Designing a minibinder against a Vibrio DNA ligase family protein

A phenylalanine on a strand of the target, touched by four side chains of the starting binder, is the landmark of this site. The target is an ATP-dependent DNA ligase family profile domain-containing protein from Vibrio, possibly just one domain of it, and the binder has 65 residues.

Target sequence: MKIKMTLLSLLILAQGANAGLHDEFPEQVMLANTYTPNRDELEFSHYRVSEKLDGIRGVWDGKQLRTRNGTQIHAPQWFLRQLPPFPVEGELWAGRGQFHLVQQTILDQHPDPKSWQQVSFMLFDIPFGIGPYHQRYQKIESWLLSRPDISNIRLIQQFALTSQKALDKFMQRIIQANGEGIMLRDWNAVYHSGRSETLLKMKPYLDDEAQVIGYKKGKGKYQNQVGALLVRDRRGIEFYIGSGLTDQQRTSPPTIGSWITYRYDRITAKGKPRFARFLRERLL

Starting binder sequence: SVLEQLREIEKSFEKNGRFNVVIDEDMIDVLFLLNFFFNKGGLKEQREYFRKKLKKYIKKYEKKE

Backbone model:
């Protein structure tokens, strides 16, 4: 509609735009809830899927670039001139496994032009934008297509996946490529402040097996019980598993020499599982 | 087949100028073959790179049939 908005509609837009133009949006930007094993309950036709990028959220209000928490990002003018005259948000990103480069570059109050050349602003939404997500996404897309000279401001690709199997395979390929995970965005939802079911994140759950080689004594509420299992995996890496045990299992734990299954999020630089948690005793 | 999936993607690009196809499990490997995360240049340049790569792989798989 090219017709000028009503006075009320203009006041609403001016308040939202004015709030964004004055370094503040009226509420928190959209935040992700975690999607975990409700796989059969997710209506895949309502969502679009993209890679979860491991960087820093940027929020552009039309005048200033800020972190999610409102801290100003001191970007070079040549970077800021690439941004649209309307609000956008995205992930400041330097490639998979390069979070440290993003953090160093973004937190520097005296921007290094060479470091910023390695950063892309990967757009995914218009904060507090009007209308369903597909229209907000299309507005960003149309802007970027009209500006072929822009190279540091980019659009995250969204995919329509039809099944849990497609989603799981997409996750597998992302993790194999050293990616962090997946984001799911409700294609028809209006912008929601804070956490809701309109933006979901999915992280890998990996599991493995290890042999119990000892116990660590419990403390506090676990006094007189096992506090953690000392385990050794098939590579010989030893670590503790201190969560995921029931009170009964802390009293009668898996025996030394037995094998257990544990879940973890990823392997650390030292080769140990991060956030290892007991899942079950392996009986065979 | 891979060739059928590549042709489906090509039809979408010719119609819409972008990847606008419902993705099933069988198409995931095709997406990663095409390296859809090309990370240089702007959106128009990125899509043209993708389109050229798609043509290359269609010709490759036509020879295998």
């Amino acid at each position: 509609m090219k017709i000028k908005m009503t006075l009320l509609s203009l006041l609403i837009l001016a308040q939202g735009a004015n709030a964004g133009l004055h370094d503040e949006f009226p509420e928190q930007v959209m935040l992700a809830n975690t999607y975990t094993p409700n796989r059969d309950e997710l209506e895949f036709s309502h969502y679009r899927v993209s890679e979860k990028l491991d960087g820093i959220r940027g929020v552009w209000d039309g005048k200033q670039l800020r972190t999610r928490n409102g801290t100003q990002i001191h970007a070079p003018q040549w970077f800021l001139r690439q941004l649209p005259p309307f609000p956008v948000e995205g992930e400041l990103w330097a490639g998979r496994g390069q979070f440290h480069l993003v953090q160093q570059t973004i937190l520097d109050q005296h921007p290094d032009p060479k470091s910023w050349q390695q950063v892309s602003f990967m757009l995914f939404d218009i904060p507090f934008g009007i209308g369903p997500y597909h229209q907000r996404y299309q507005k960003i897309e149309s802007w970027l297509l009209s500006r072929p000279d822009i190279s540091n401001i980019r659009l995250i690709q969204q995919f329509a996946l039809t099944s849990q199997k497609a989603l799981d395979k997409f996750m597998q390929r992302i993790i194999q490529a050293n990616g962090e995970g997946i984001m799911l965005r409700d294609w028809n939802a209006v912008y929601h402040s804070g956490r809701s079911e309109t933006l979901l994140k999915m992280k890998p759950y990996l599991d493995d097996e290890a042999q119990v080689i000892g116990y660590k004594k419990g403390k506090g509420k676990y006094q007189n019980q096992v506090g953690a299992l000392l385990v050794r995996d098939r590579r010989g890496i030893e670590f503790y598993i201190g969560s995921g045990l029931t009170d009964q299992q802390r009293t009668s734990p898996p025996t030394i020499g037995s094998w257990i299954t544990y879940r973890y999020d990823r392997i650390t630089a030292k080769g140990k599982p991060r956030f290892a948690r007991f899942l079950r005793e392996r009986l065979l | 087949s891979v060739l059928e999936q590549l042709r489906e993607i090509e039809k979408s690009f010719e119609k819409n100028g972008r990847f606008n196809v419902v993705i099933d499990e069988d198409m995931i490997d095709v997406l990663f073959l095409l390296n859809f995360f090309f990370n240089k240049g702007g959106l128009k340049e990125q899509r043209e790179y993708f389109r050229k790569k798609l043509k290359k792989y269609i010709k490759k798989y036509e020879k295998k049939e």

Besides that residue, Phe159, the target offers one helix bearing Lys169, Phe170 and Arg173, and another bearing Glu141, Leu144 and Leu145. All structures and outcomes here are computed rather than measured, so real binding may differ.

1. Q: Binder Arg18, in a loop, rests against target Glu141 and forms a salt bridge with it. What does p.Arg18Val do? A: The mutation is predicted to be tolerated, with no clear gain, so the starting design is kept. Valine has no steady target contact, and binder Phe19 and Val22 lose touch with target Phe159 and Thr162, respectively. The arginine's salt bridge appears to bring little net benefit.

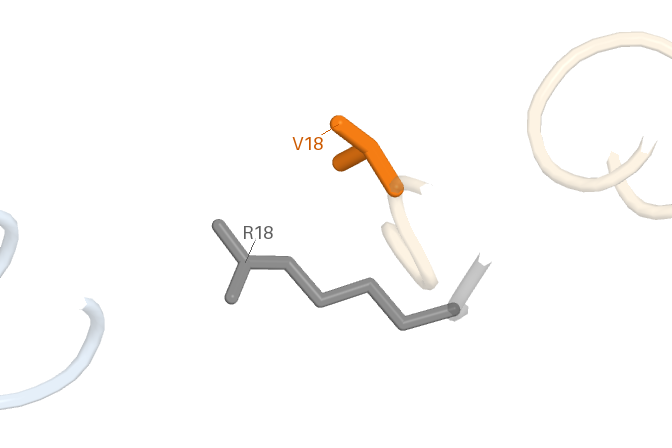
Close-up of p.Arg18Val, with the old side chain gray and the new one orange; target residues, blue when shown, are too distant to appear. Each close-up shows one of several predicted models, with close polar atoms joined by dashes; the text counts only contacts that most of the models share.

2. Q: How does p.Arg18Lys, which offers target Glu141 a different positive side chain, compare with the starting design? A: It outperforms the start in silico and is carried forward. Lysine keeps the salt bridge without lying against the glutamate, and binder Val22 gains contact with target Ala160. Since arginine has the same charge, the benefit may come from how the loop settles around lysine.

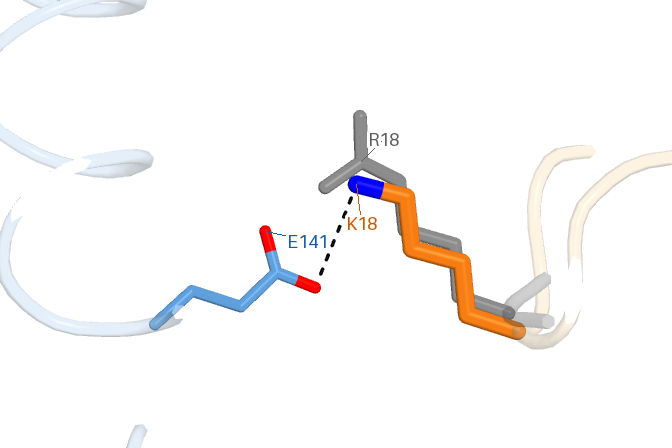
The p.Arg18Lys mutation beside target Glu141.

3. Q: Binder loop residue Phe38 only grazes target Arg154. What follows from p.Phe38Leu? A: Predicted binding is sharply reduced relative to the best design so far, and Phe38 stays. Leucine grazes the same arginine, so the contacts do not explain the loss. The ring may help to shape the binder's loop.

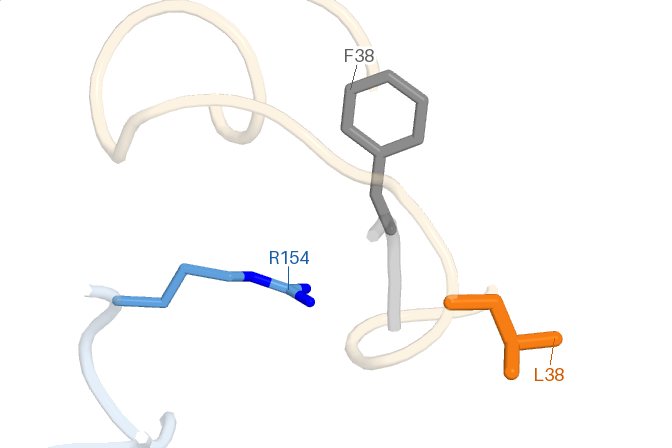
The p.Phe38Leu mutation with target Arg154.

4. Q: Gln46, in the binder's third helix, also brushes target Arg154. How does p.Gln46Arg fare? A: It underperforms in silico and is dropped. The new arginine lies against target Arg154, bringing two positive charges together, and the backbone hydrogen bond from binder Gly42 to target Ile150 is among the contacts lost. Repulsion may unsettle this edge of the interface.

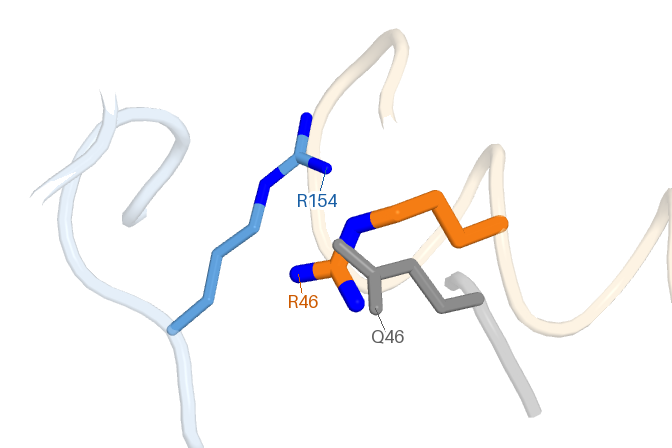
Target Arg154 and the binder's p.Gln46Arg mutation.

5. Q: Next along that helix, binder Arg47 leans on target Glu141 and pairs with its charge. What is the effect of p.Arg47Leu? A: The mutation is predicted to be severely damaging, so Arg47 remains. Leucine has no salt bridge and barely reaches target Leu145. Binder Leu31 leaves target Phe159 and the hydrogen bond to target Ile150 disappears, although new contacts form with target Met122 and Arg154. The charge pair probably helps to position the third helix.

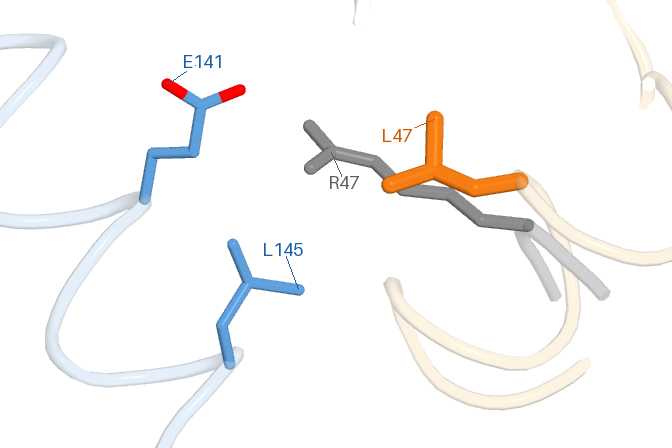
The p.Arg47Leu mutation with target Glu141 and Leu145.

6. Q: Binder Asn20 sits in a loop and makes no lasting contact with the target. Does p.Asn20Asp change anything? A: Predicted binding is improved, and Asp20 joins Lys18 in the best design so far. Aspartate makes no lasting contact either. Binder Ile28 gains target Ala166, while binder Ile23 loses a backbone hydrogen bond with target Thr162 and binder Arg47 packs less closely against target Glu141. These shifts give no clear explanation; the negative charge might favor a useful loop shape.

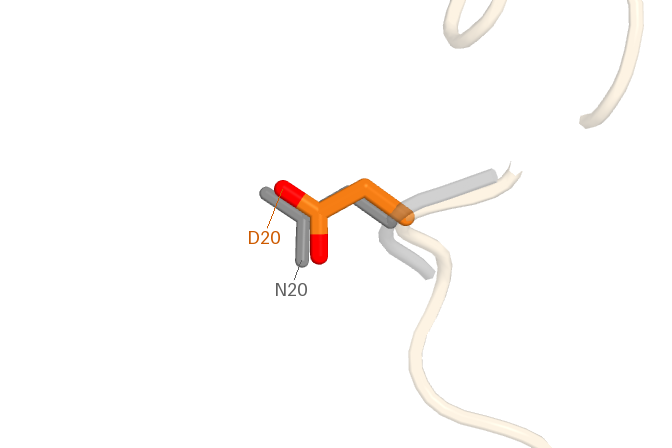
The p.Asn20Asp mutation, with no target residue near enough to draw.

7. Q: Ile28, in the binder's second helix, nestles among target Ala166, Lys169, Phe170 and Arg173. What happens with p.Ile28Asp? A: It is predicted to destabilize the complex greatly and is discarded. Aspartate only skims target Arg173, binder Asp29 loses its salt bridge to target Lys169, and binder Phe19 and Phe37 leave target Phe159. Despite the positive charges nearby, this spot seems to need a nonpolar partner, as the stems of lysine and arginine are themselves hydrocarbon.

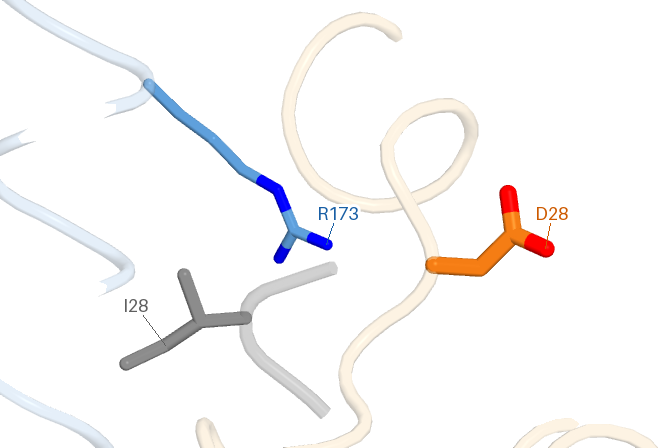
The p.Ile28Asp mutation near target Arg173.

8. Q: With Asp20 now in the binder, what does p.Gln46Arg do at the helix position that lightly touches target Arg154? A: Predicted binding is again reduced, and Gln46 is retained. This time the arginine merely brushes target Arg154 and Leu155. The backbone hydrogen bond with target Thr162 returns, but packing elsewhere against target Leu155, Ala160 and Ala166 is lost. Direct repulsion is less evident here, so disturbance of other contacts may be the common cause in both trials.

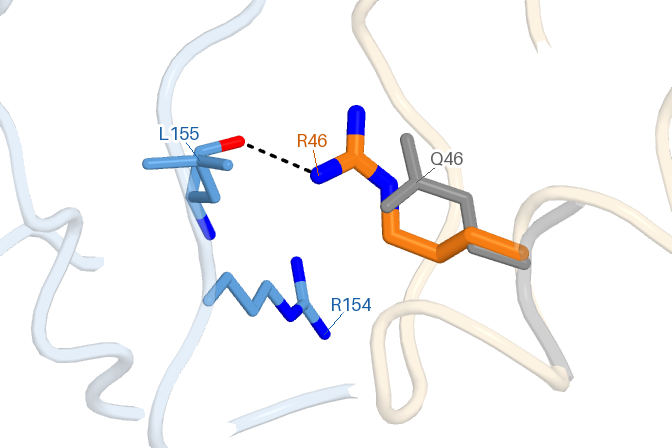
The p.Gln46Arg mutation with target Arg154 and Leu155.

9. Q: Binder loop residue Asn35 has no steady partner on the target. How does the design respond to p.Asn35Ile? A: It underperforms by a wide margin in silico, and the mutation is rejected. The binder can no longer be placed reliably on the target, so there are no contacts to interpret. Asparagine can adopt backbone angles that branched isoleucine resists, which suggests a role in shaping the loop.

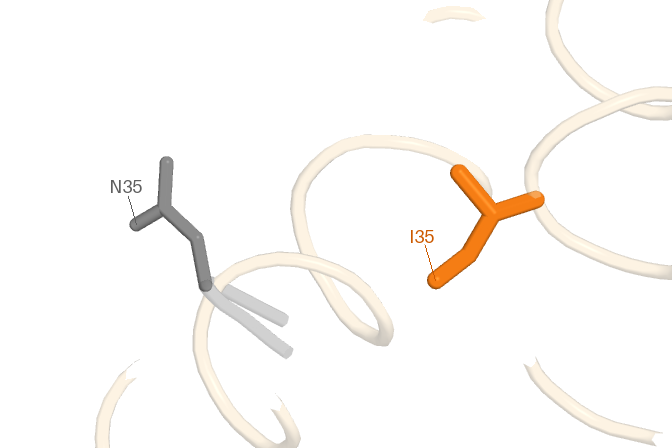
The p.Asn35Ile mutation overlaid on the earlier pose, with no target residue in range.

10. Q: Binder Lys18 forms a salt bridge from its loop to target Glu141. What comes of p.Lys18Ser? A: The mutation is predicted to be damaging, and lysine is kept. Serine hardly reaches the glutamate, and binder Ile23 loses target Phe159, though contacts appear with target Gln157 and Ala166. Losing the bridge may contribute, but valine matches arginine without one, so the advantage seems particular to lysine's fit.

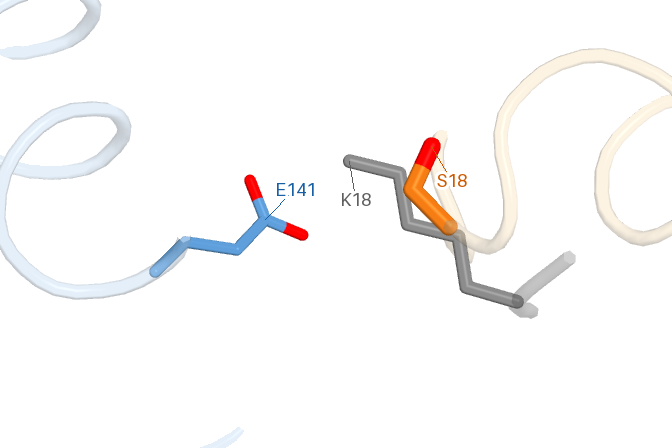
Target Glu141 alongside the p.Lys18Ser mutation.

11. Q: Leu43, in the binder's third helix, lies against target Glu141, Leu144, Leu145 and Leu155. What is expected of p.Leu43Lys? A: Predicted binding is greatly reduced, so Leu43 stays. The binder shifts, leaving lysine in faint contact with target Pro148, Ile150, Ser151 and Arg154, and binder Ile23 and Ile28 lose some packing. The likely cause is the cost of burying a charge among three leucines, even with a glutamate close by.

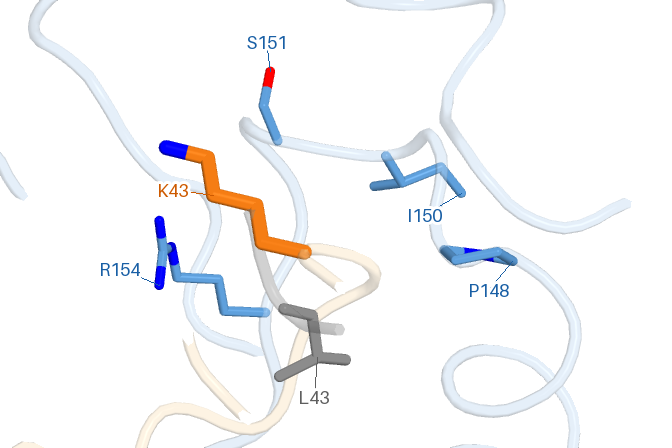
The p.Leu43Lys mutation with target Pro148, Ile150, Ser151 and Arg154.

12. Q: Binder Val21, a loop residue, makes glancing contact with target Ala160. How does p.Val21Lys compare? A: It underperforms the best design so far in silico and is set aside. Lysine makes the same glancing contact; binder Ile23 regains its backbone bond with target Thr162, while binder Ile28 loses target Ala166. The contacts leave the reason unclear, though valine may better hold the loop extended.

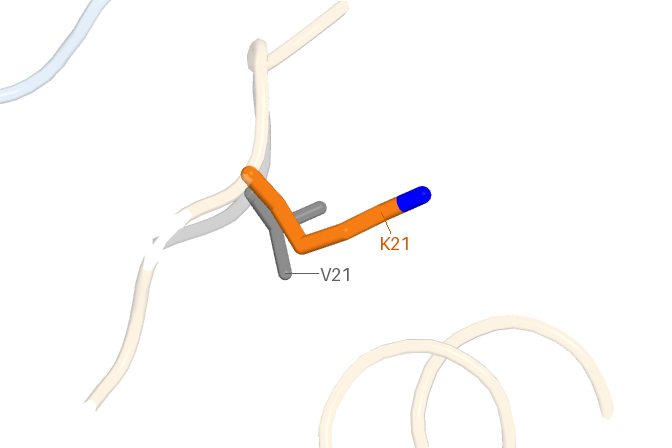
The p.Val21Lys mutation, with the target too far away to be drawn.

13. Q: In the same loop, binder Ile23 sits against target Phe159 and Leu161 and shares a backbone hydrogen bond with target Ala160. What does p.Ile23Asn bring? A: A large destabilization of the complex is predicted, and Ile23 is retained. No trustworthy bound arrangement emerges. Asparagine is similar in size but polar, so it probably gives up the hydrophobic packing that holds the two backbones together.

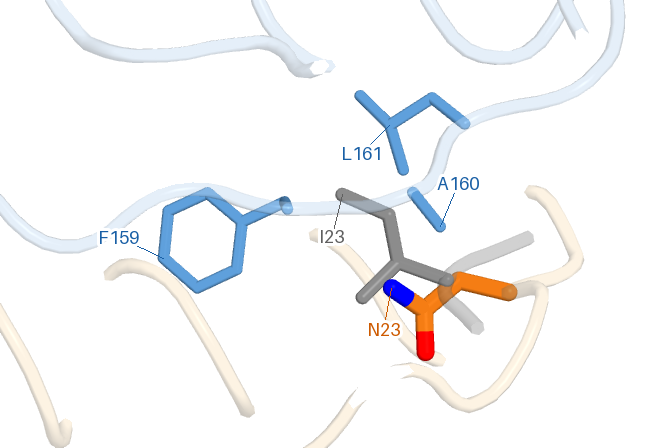
The p.Ile23Asn mutation with target Phe159, Ala160 and Leu161.

14. Q: Binder loop residue Phe37 touches two target rings, Phe159 and Phe170. What results from p.Phe37Ala? A: Predicted binding is reduced, and the mutation is not kept. Alanine makes no steady contact, and binder Val22, Ile23 and Ile28 each lose some packing, although binder Glu25 gains target Ala166. Removing the ring likely leaves a gap in an aromatic cluster shared by the two proteins.

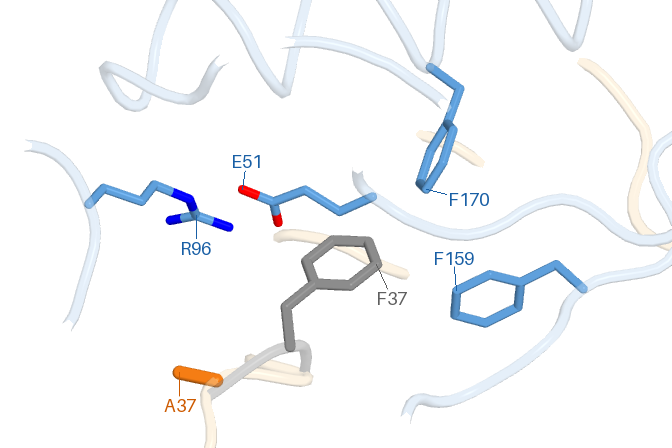
The p.Phe37Ala mutation with target Glu51, Arg96, Phe159 and Phe170.

15. Q: Phe32, in the binder's second helix, spans target Phe170, Arg173 and Ile174. How does p.Phe32Leu perform? A: It is predicted to be highly damaging, so Phe32 remains. Of those target residues, leucine keeps only Arg173, and the return of the backbone bond with target Thr162 does not compensate. Being hydrophobic is apparently not enough here; the ring's reach and flat face seem to matter.

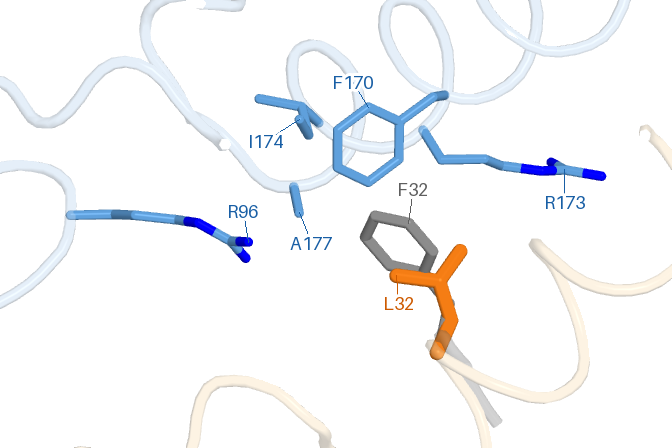
The p.Phe32Leu mutation among target Arg96, Phe170, Arg173, Ile174 and Ala177.

16. Q: One turn earlier, binder Ile28 contacts target Ala166, Lys169, Phe170 and Arg173. What does p.Ile28Tyr do? A: The variant underperforms heavily in silico and is discarded. Its position on the target cannot be modelled with confidence. Tyrosine is probably too bulky for the space, which, together with the aspartate result, suggests that both size and nonpolar character count.

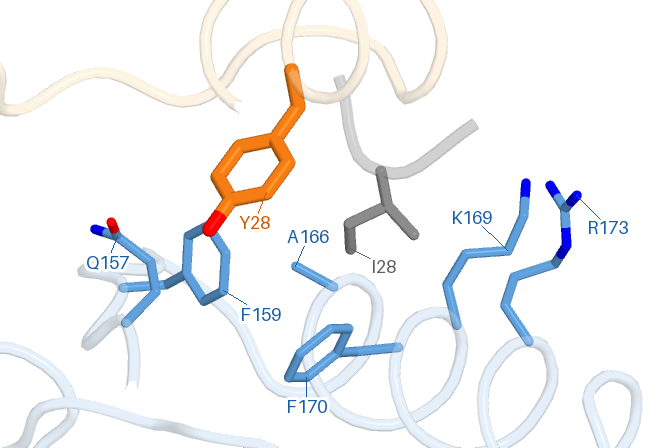
The p.Ile28Tyr mutation overlaid on the earlier pose, with target Gln157, Phe159, Ala166, Lys169, Phe170 and Arg173.

The best design overall comes from trial 6 and carries p.Arg18Lys and p.Asn20Asp. It far outperforms the starting design in silico, and its interface is predicted with confidence.

Final binder sequence: SVLEQLREIEKSFEKNGKFDVVIDEDMIDVLFLLNFFFNKGGLKEQREYFRKKLKKYIKKYEKKE

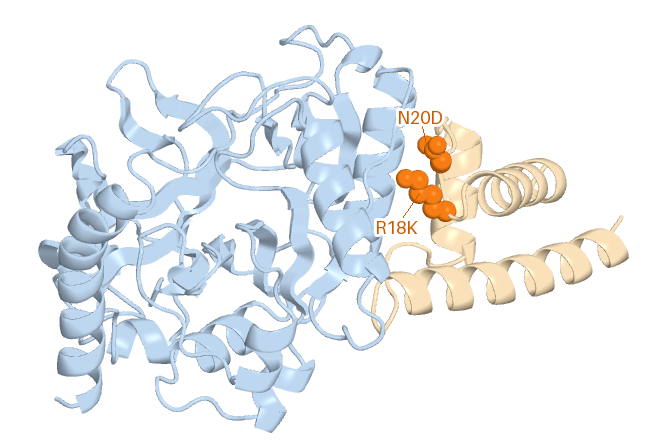
The final complex, with the target pale blue, the binder pale orange and the side chains from p.Arg18Lys and p.Asn20Asp as orange spheres.

The predictions favor a binder that covers three hydrophobic areas with well-fitted side chains. At the target strand, binder Ile23 packs against target Phe159 and Leu161 while bonding to the backbone of target Ala160. Around target Phe170, the binder does best with compact, nonpolar Ile28 and aromatic Phe32 and Phe37. On target Leu144, Leu145 and Leu155, the preferred partner is binder Leu43.

Around these areas, the favored design matches charges: binder Lys18 and Arg47 pair with target Glu141, and binder Asp29, untested by mutation, pairs with target Lys169 and Arg173. In the binder's loops, the predictions prefer Asp20, Val21, Asn35 and Phe38, so sparse contact does not mean that a position is free to change. They disfavor polar or charged residues at the hydrophobic anchors, a bulky ring at binder position 28, smaller replacements for the binder's tested phenylalanines, and an arginine at binder position 46 beside target Arg154.